The surface we are looking at belongs to Cu-Zn superoxide dismutase. It is a stretch of beta strands flanked by loops, with exposed leucines, a valine and an isoleucine among charged side chains. A 63-residue minibinder with three helices covers it.

Here is the target: MQAVVILRGDSSVSGTVTFEQPTSGGRVKVSGKLTGFPPNSLHGFHVHQLGDLTGGCASAGPHFDVYGKTHGAPTAAERHVGDLGNILADASGEVEFVITDKIISLNGLTSIDGRSVVVHAGEDDLGLGGDDESRKTGNAGARAACGVIGKSAPV

And here is the starting binder: QTLEEKIKKKLLEYGIYSLMEVEREFLLFIRENKIELDSDEFYIEILTQFLKERRKRLKKENQ

Here is the predicted structure of the unmutated complex.
Amino acid sequence: MQAVVILRGDSSVSGTVTFEQPTSGGRVKVSGKLTGFPPNSLHGFHVHQLGDLTGGCASAGPHFDVYGKTHGAPTAAERHVGDLGNILADASGEVEFVITDKIISLNGLTSIDGRSVVVHAGEDDLGLGGDDESRKTGNAGARAACGVIGKSAPV
Amino acid sequence: QTLEEKIKKKLLEYGIYSLMEVEREFLLFIRENKIELDSDEFYIEILTQFLKERRKRLKKENQ
Repeated sequence: MQAVVILRGDSSVSGTVTFEQPTSGGRVKVSGKLTGFPPNSLHGFHVHQLGDLTGGCASAGPHFDVYGKTHGAPTAAERHVGDLGNILADASGEVEFVITDKIISLNGLTSIDGRSVVVHAGEDDLGLGGDDESRKTGNAGARAACGVIGKSAPV
Repeated sequence: QTLEEKIKKKLLEYGIYSLMEVEREFLLFIRENKIELDSDEFYIEILTQFLKERRKRLKKENQ
């Protein structure tokens, strides 16, 4: 099963992220190629609850979760479903990455289909910042680009 | 033992108390070596390899 999101916003950031889940209930492979970042910078990368972009990225809602947890690293037991950590821009301000995640899914209760991806202007502190905002958003800051996750054709 | 607990233990063996201390370097390592972390066991293997290479580099820079 595959999904895709095209990221746009009121910033220089843009790109495409794809999701592949070969086995139902298996890990999701997340691949992205984005441009328009400051050189050598880290940026929060999250699935947000809603695919509602009628107010730009602001209407996407909070980080996607169904378990009542707080914000954390993708490797943490305490994380939102949508907490996919940081992506790294190189010296040219470009991001190219592949991660796998065992919490998100393209089906079932934790399905990200029809929700949104938001890339943040700032670095995600992975829930380790010691303040209330860290436990909600990772202090990742403004929503630089976003897009609705939709099913894609097999390639 | 959870992946999070294994990560903390491994980092501590190298005197590191938070993944944030090395996250930029680790993400760069993953990207440059085109690594796909597809299991918890493989994650710990790659983290260990990264930390060993990082320690060697830091020791060399102090000579």

Nothing here is measured: the structures are predicted, and every effect on binding is computed from them.

The binder's first helix rests on the target loop around Thr75, its second crosses target Leu42, Asn86 and Leu88, and the loop that follows runs past target Val98 and Thr100. We compare each mutant with the parent, meaning the best design so far.

We begin with E4V+L27F. Binder Glu4 touches target Ala76 and hydrogen-bonds to the Ala77 backbone, while binder Leu27 sits against target Asn86 and Leu88. Predicted affinity is far lower, and the binder has no reliable placement. A lost hydrogen bond or a crowding ring could be responsible.

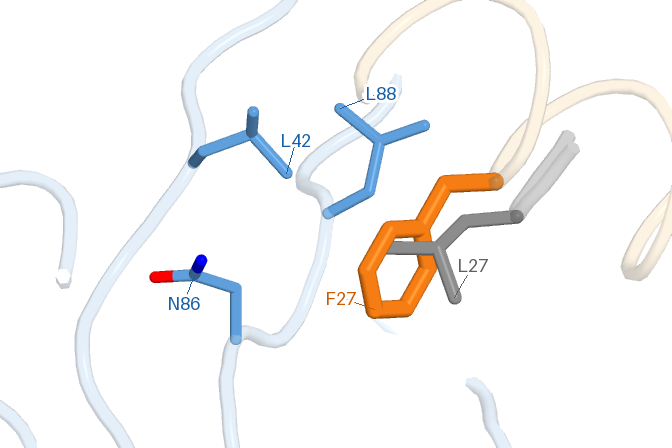
L27F is shown beside target Leu42, Asn86 and Leu88, with the old side chain gray, the new one orange and target residues blue. Only one of the repeated predictions is pictured each time, with dashes for its possible hydrogen bonds; some don't hold up in repeat predictions, and the text doesn't count them.

Next comes M20W+E23R. Binder Met20 lies on target Asp125 and Leu128, and binder Glu23 hydrogen-bonds to target Asn86, close to the like-charged Glu123. This mutant ranks far worse. No convincing complex emerges, perhaps because one or both larger side chains fail to fit.

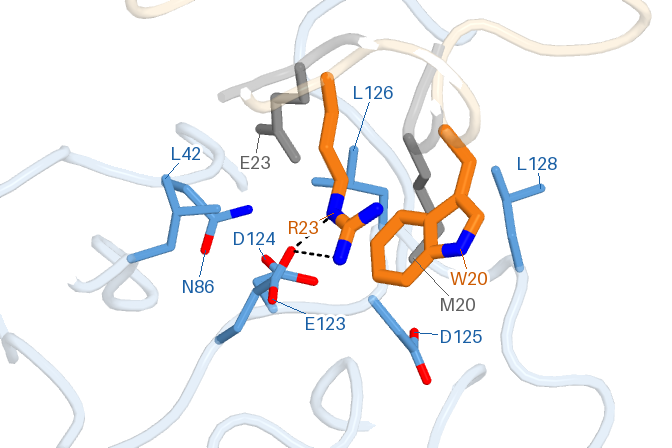
M20W+E23R appears with target Asn86, Glu123, Asp125 and Leu128.

In R31T+S39E, binder Arg31 starts with a salt bridge to target Asp90 and a hydrogen bond to the Glu94 backbone; binder Ser39 only grazes target Arg27. The mutant underperforms in silico. Threonine merely brushes target Glu96, glutamate adds nothing, and binder Leu37 loses its backbone bond to target Thr100. Arginine's reach and charge are probably missed.

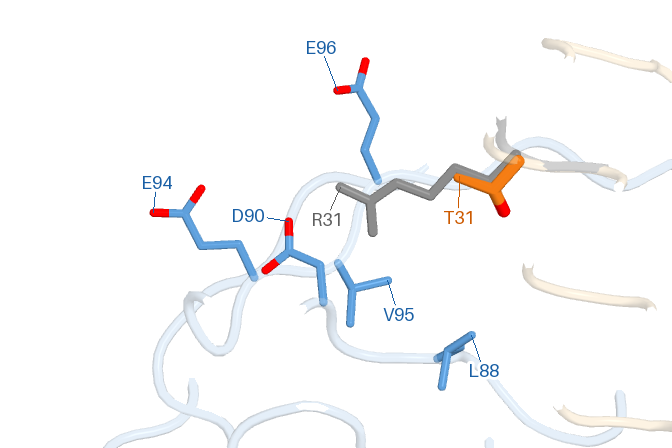
R31T is drawn with target Asp90, Glu94 and Glu96.

Now consider I35Y+D38W+S39E+D40E, in the binder's loop. Ile35 and Ser39 make glancing contacts, Asp38 bonds through its backbone to target Arg27, and binder Asp40 pairs with target Arg27 and Lys102. The ranking is much worse. Tryptophan lies against target Lys29 and Thr100, but binder Glu40 keeps only the Lys102 salt bridge, which may be part of the cost.

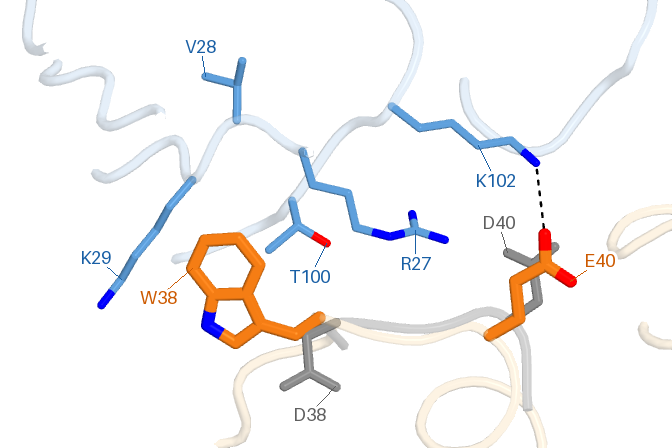
D38W+D40E is shown near target Arg27, Lys29, Thr100 and Lys102.

L3N+L27I replaces the binder leucines that rest on target Thr75 and on target Asn86 and Leu88, respectively. Predicted affinity drops sharply, leaving the binder's position uncertain. Asparagine is polar and isoleucine branches near the backbone, so either could spoil the packing.

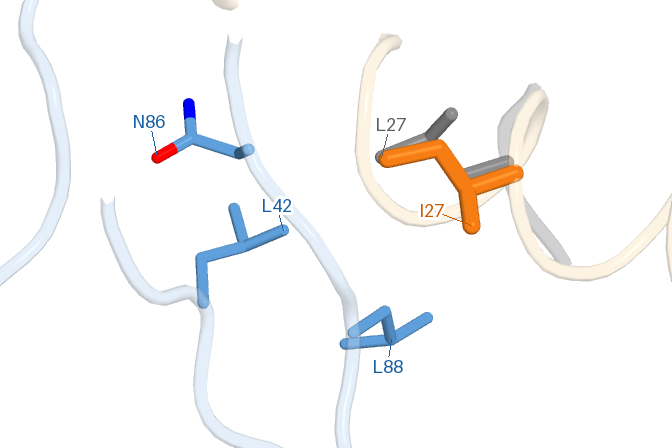
L27I appears beside target Leu42, Asn86 and Leu88.

What about D38P alone, where the binder's backbone bonds to target Arg27? It ranks far worse. That bond survives, and binder Arg31 even gains contact with target Glu96, so the contacts do not explain the result.

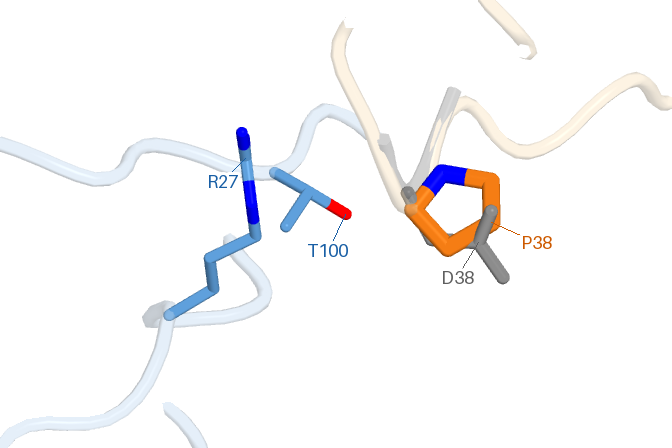
D38P is drawn with target Arg27 and Thr100.

I16V+L19F+F29W+K60E changes binder residues that have no lasting contact with the target. It outperforms the parent in silico and takes its place. Binder Phe19 now reaches target Leu126, while the other new residues stay off the interface. Binder Glu23 also gains target Leu42, and binder Arg31 gains target Glu96. A ring covering an exposed leucine is a plausible benefit, though we cannot separate the four changes.

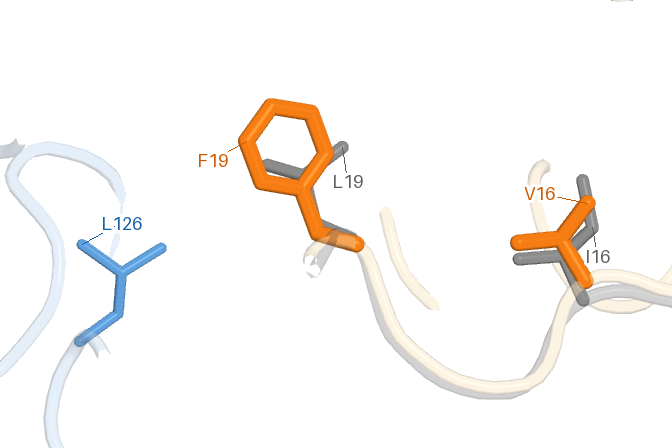
L19F+I16V is shown with target Leu126.

On this new parent we try E4M+L37G. Binder Glu4 meets target Ala76 and Ala77, and the binder's Leu37 backbone bonds to target Thr100. Predicted affinity is much lower, with no dependable arrangement of the complex. Methionine cannot replace glutamate's hydrogen bond, and glycine may loosen the loop.

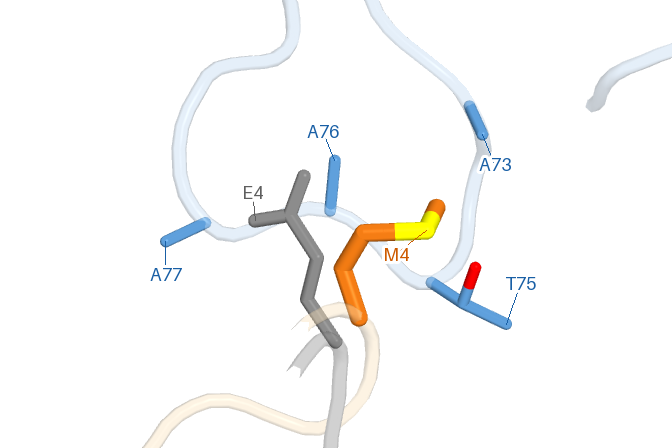
E4M, laid onto the parent's pose, appears with target Thr75, Ala76 and Ala77.

Q49E changes a glutamine in the binder's third helix that makes no persistent target contact. The ranking is essentially unchanged, and we keep the parent. Glutamate also stays clear of the target, which probably explains the indifference.

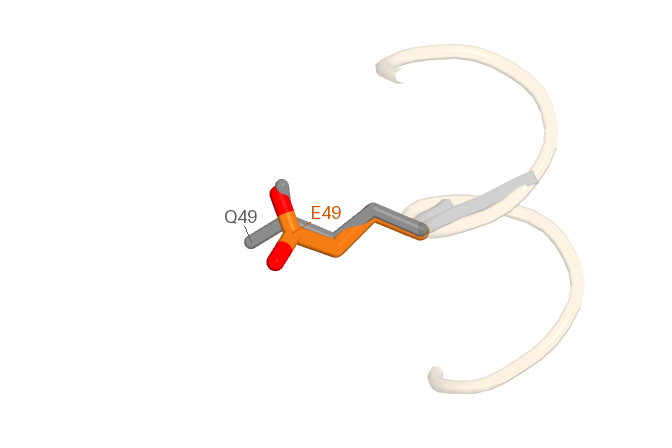
Q49E is shown with no target residue near enough to draw.

E4D+D40E exchanges acids: binder Glu4 bonds to the target's Ala77 backbone, and binder Asp40 bridges target Arg27 and Lys102. In silico it underperforms badly. Binder Asp4 still touches target Ala76 but lacks the hydrogen bond, and binder Glu40 again loses target Arg27. With charge preserved, length seems to matter at one or both sites.

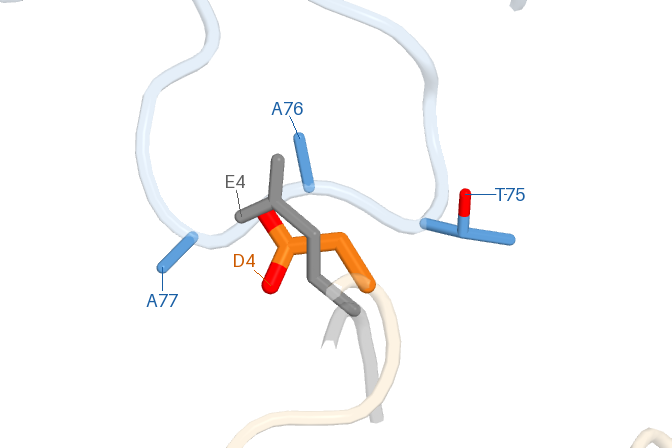
E4D is drawn beside target Thr75, Ala76 and Ala77.

Take F19L+E23G. Binder Phe19 covers target Leu126, while binder Glu23 lies against target Leu42 and bonds to Asn86. This pair ranks far below the parent, and the binder cannot be placed with confidence. Both changes trim contacting side chains, and glycine may also weaken the helix.

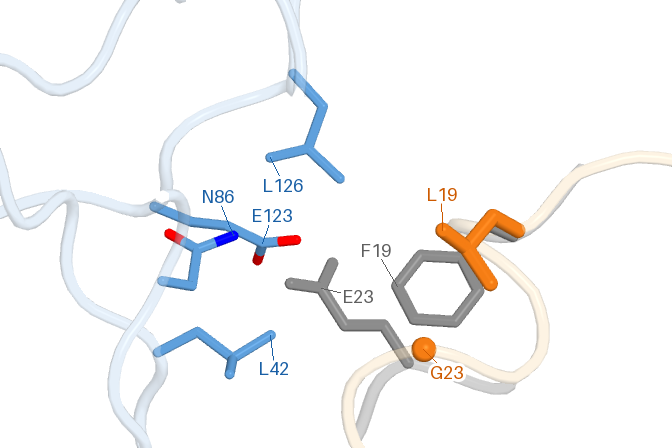
F19L+E23G, overlaid on the parent's pose, appears with target Leu42, Asn86 and Leu126.

We now put D38P into the current parent, where the binder's Asp38 backbone bonds to target Arg27. Predicted affinity is higher, and this becomes the parent. Proline only brushes target Thr100, but binder Leu37 now pairs backbone to backbone with target Val98 and Thr100, and binder Glu36 settles against target Lys29. That strand-like pairing may outweigh losing the Arg27 bond, binder Met20's contact with target Leu128 and binder Asp40's bridge to target Lys102. The same change ranked far worse earlier, without this pairing, so its effect appears to depend on the surrounding sequence.

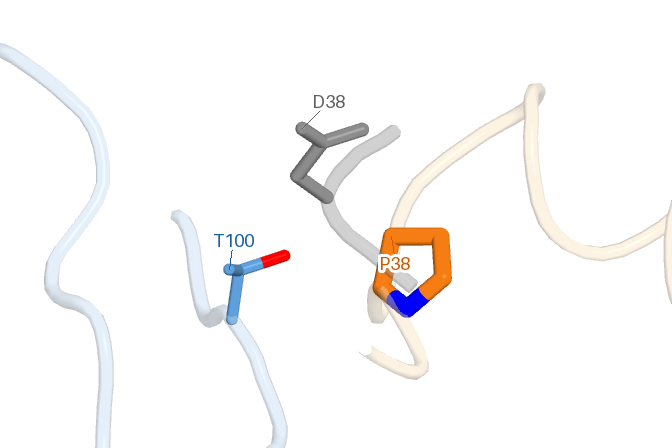
D38P is shown near target Thr100, with the old binder laid onto the new pose.

That brings us to S39R. In this parent, binder Ser39 touches target Pro74, hydrogen-bonds to Asp101 and the Lys102 backbone, and pairs its own backbone with that of Thr100. The mutant ranks worse. Arginine reaches target Ile99 and the Leu84 backbone but gives up serine's bonds to Asp101 and Lys102, and binder Glu4 loses its bond to target Ala77. A bulky charge may be awkward here, though the contacts do not settle it.

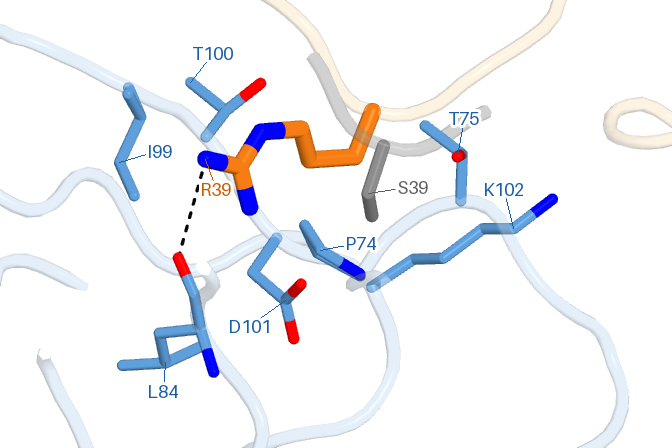
S39R appears among target Pro74, Leu84, Ile99 and Asp101.

L37G removes the side chain from the binder residue paired with the backbone of target Val98 and Thr100. Predicted affinity falls steeply, and no trustworthy pose remains. Glycine could make the same bonds, so I infer that leucine helps hold the loop in shape.

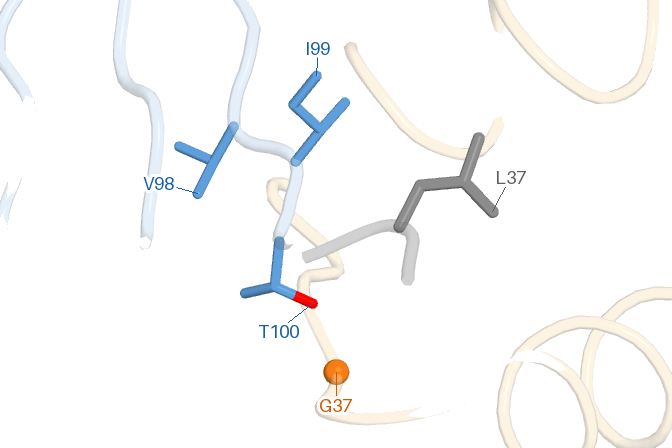
L37G, placed on the parent's pose, is drawn with target Val98, Ile99 and Thr100.

In E23Q+S39M, binder Glu23 starts on target Leu42 and Asn86, near Glu123, and binder Ser39 bonds to target Thr100, Asp101 and Lys102. The mutant ranks better, and we carry both changes forward. Glutamine keeps the Leu42 and Asn86 contacts without the like charge. Methionine keeps the Thr100 backbone bond and lies on target Pro74 and Ile99. Elsewhere, binder Met20 gains target Leu126, while binder Glu4 and Arg24 lose their links to target Ala77 and Glu123. Reduced repulsion, nonpolar packing or both could explain the gain.

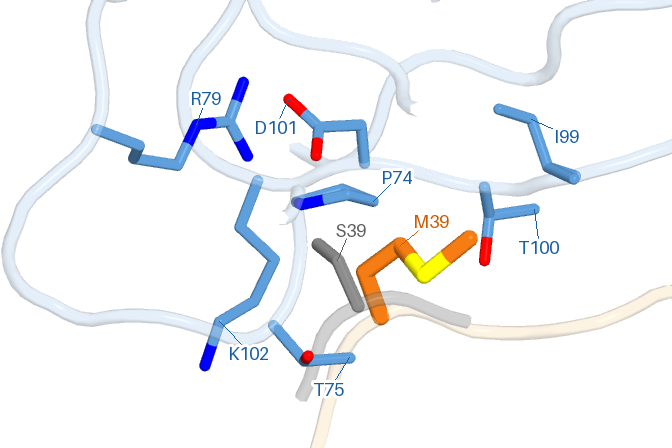
S39M is shown with target Pro74, Ile99 and Thr100.

Now try F19I+E36S+L37F+D40N. Binder Phe19 covers target Leu126, binder Leu37 supplies backbone pairing, and binder Glu36 and Asp40 bridge to target Lys29 and Arg27. It underperforms heavily in silico. The salt bridges and pairing disappear, isoleucine only skims Leu126, and binder Met39 loses target Pro74 and Thr100. The loop seems to disengage, but no single change can be blamed.

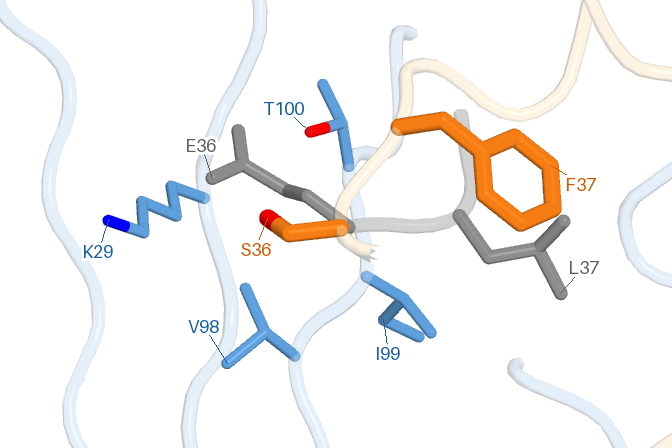
E36S+L37F appears beside target Lys29, Val98 and Thr100.

E36R+L37Y alters the binder glutamate that bridges to target Lys29 and the leucine paired with target Val98 and Thr100. Predicted affinity is far lower. Arginine puts a positive charge beside Lys29, and although tyrosine touches target Ile99, binder positions 37 and 39 lose their backbone pairing. Repulsion, the aromatic ring or both may displace the loop.

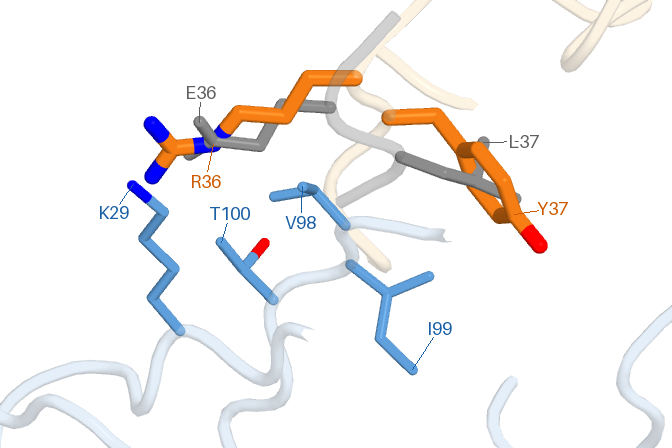
E36R+L37Y is drawn with target Lys29, Val98, Ile99 and Thr100.

Our best design therefore carries I16V+L19F+E23Q+F29W+D38P+S39M+K60E. It ranks far better than the start, and its interface is confidently predicted.

Here is its sequence: QTLEEKIKKKLLEYGVYSFMEVQREFLLWIRENKIELPMDEFYIEILTQFLKERRKRLKEENQ

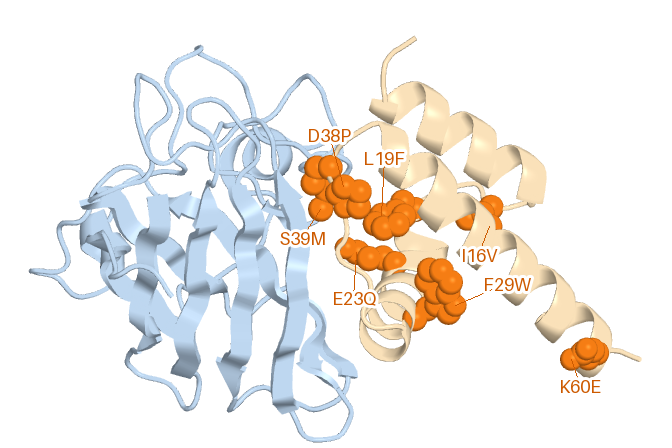
The whole final complex shows the target in pale blue, the binder in pale orange and the side chains that differ from the start as orange spheres.

So what does this target want? The predictions favor a binder loop that pairs its backbone with target Val98 and Thr100, using leucine at 37 and, in this setting, proline at 38 and methionine at 39. On either side they favor acids, binder Glu36 and Asp40, facing target Lys29 and Arg27.

Along the second helix, the favored design offers an aromatic at 19 for target Leu126, a neutral amide at 23 for target Asn86, leucines at 27 and 28 for target Leu88, and arginine at 31 for target Asp90. Binder Leu3, Glu4, Ile7 and Tyr43 cover target Thr75 and Ala76.

The predictions argue directly against glycine at binder position 37 and arginine at 39. More tentatively, since those changes come in groups, they discourage aromatics at 37, a positive charge at 36, and even conservative swaps at 4, 27 and 40.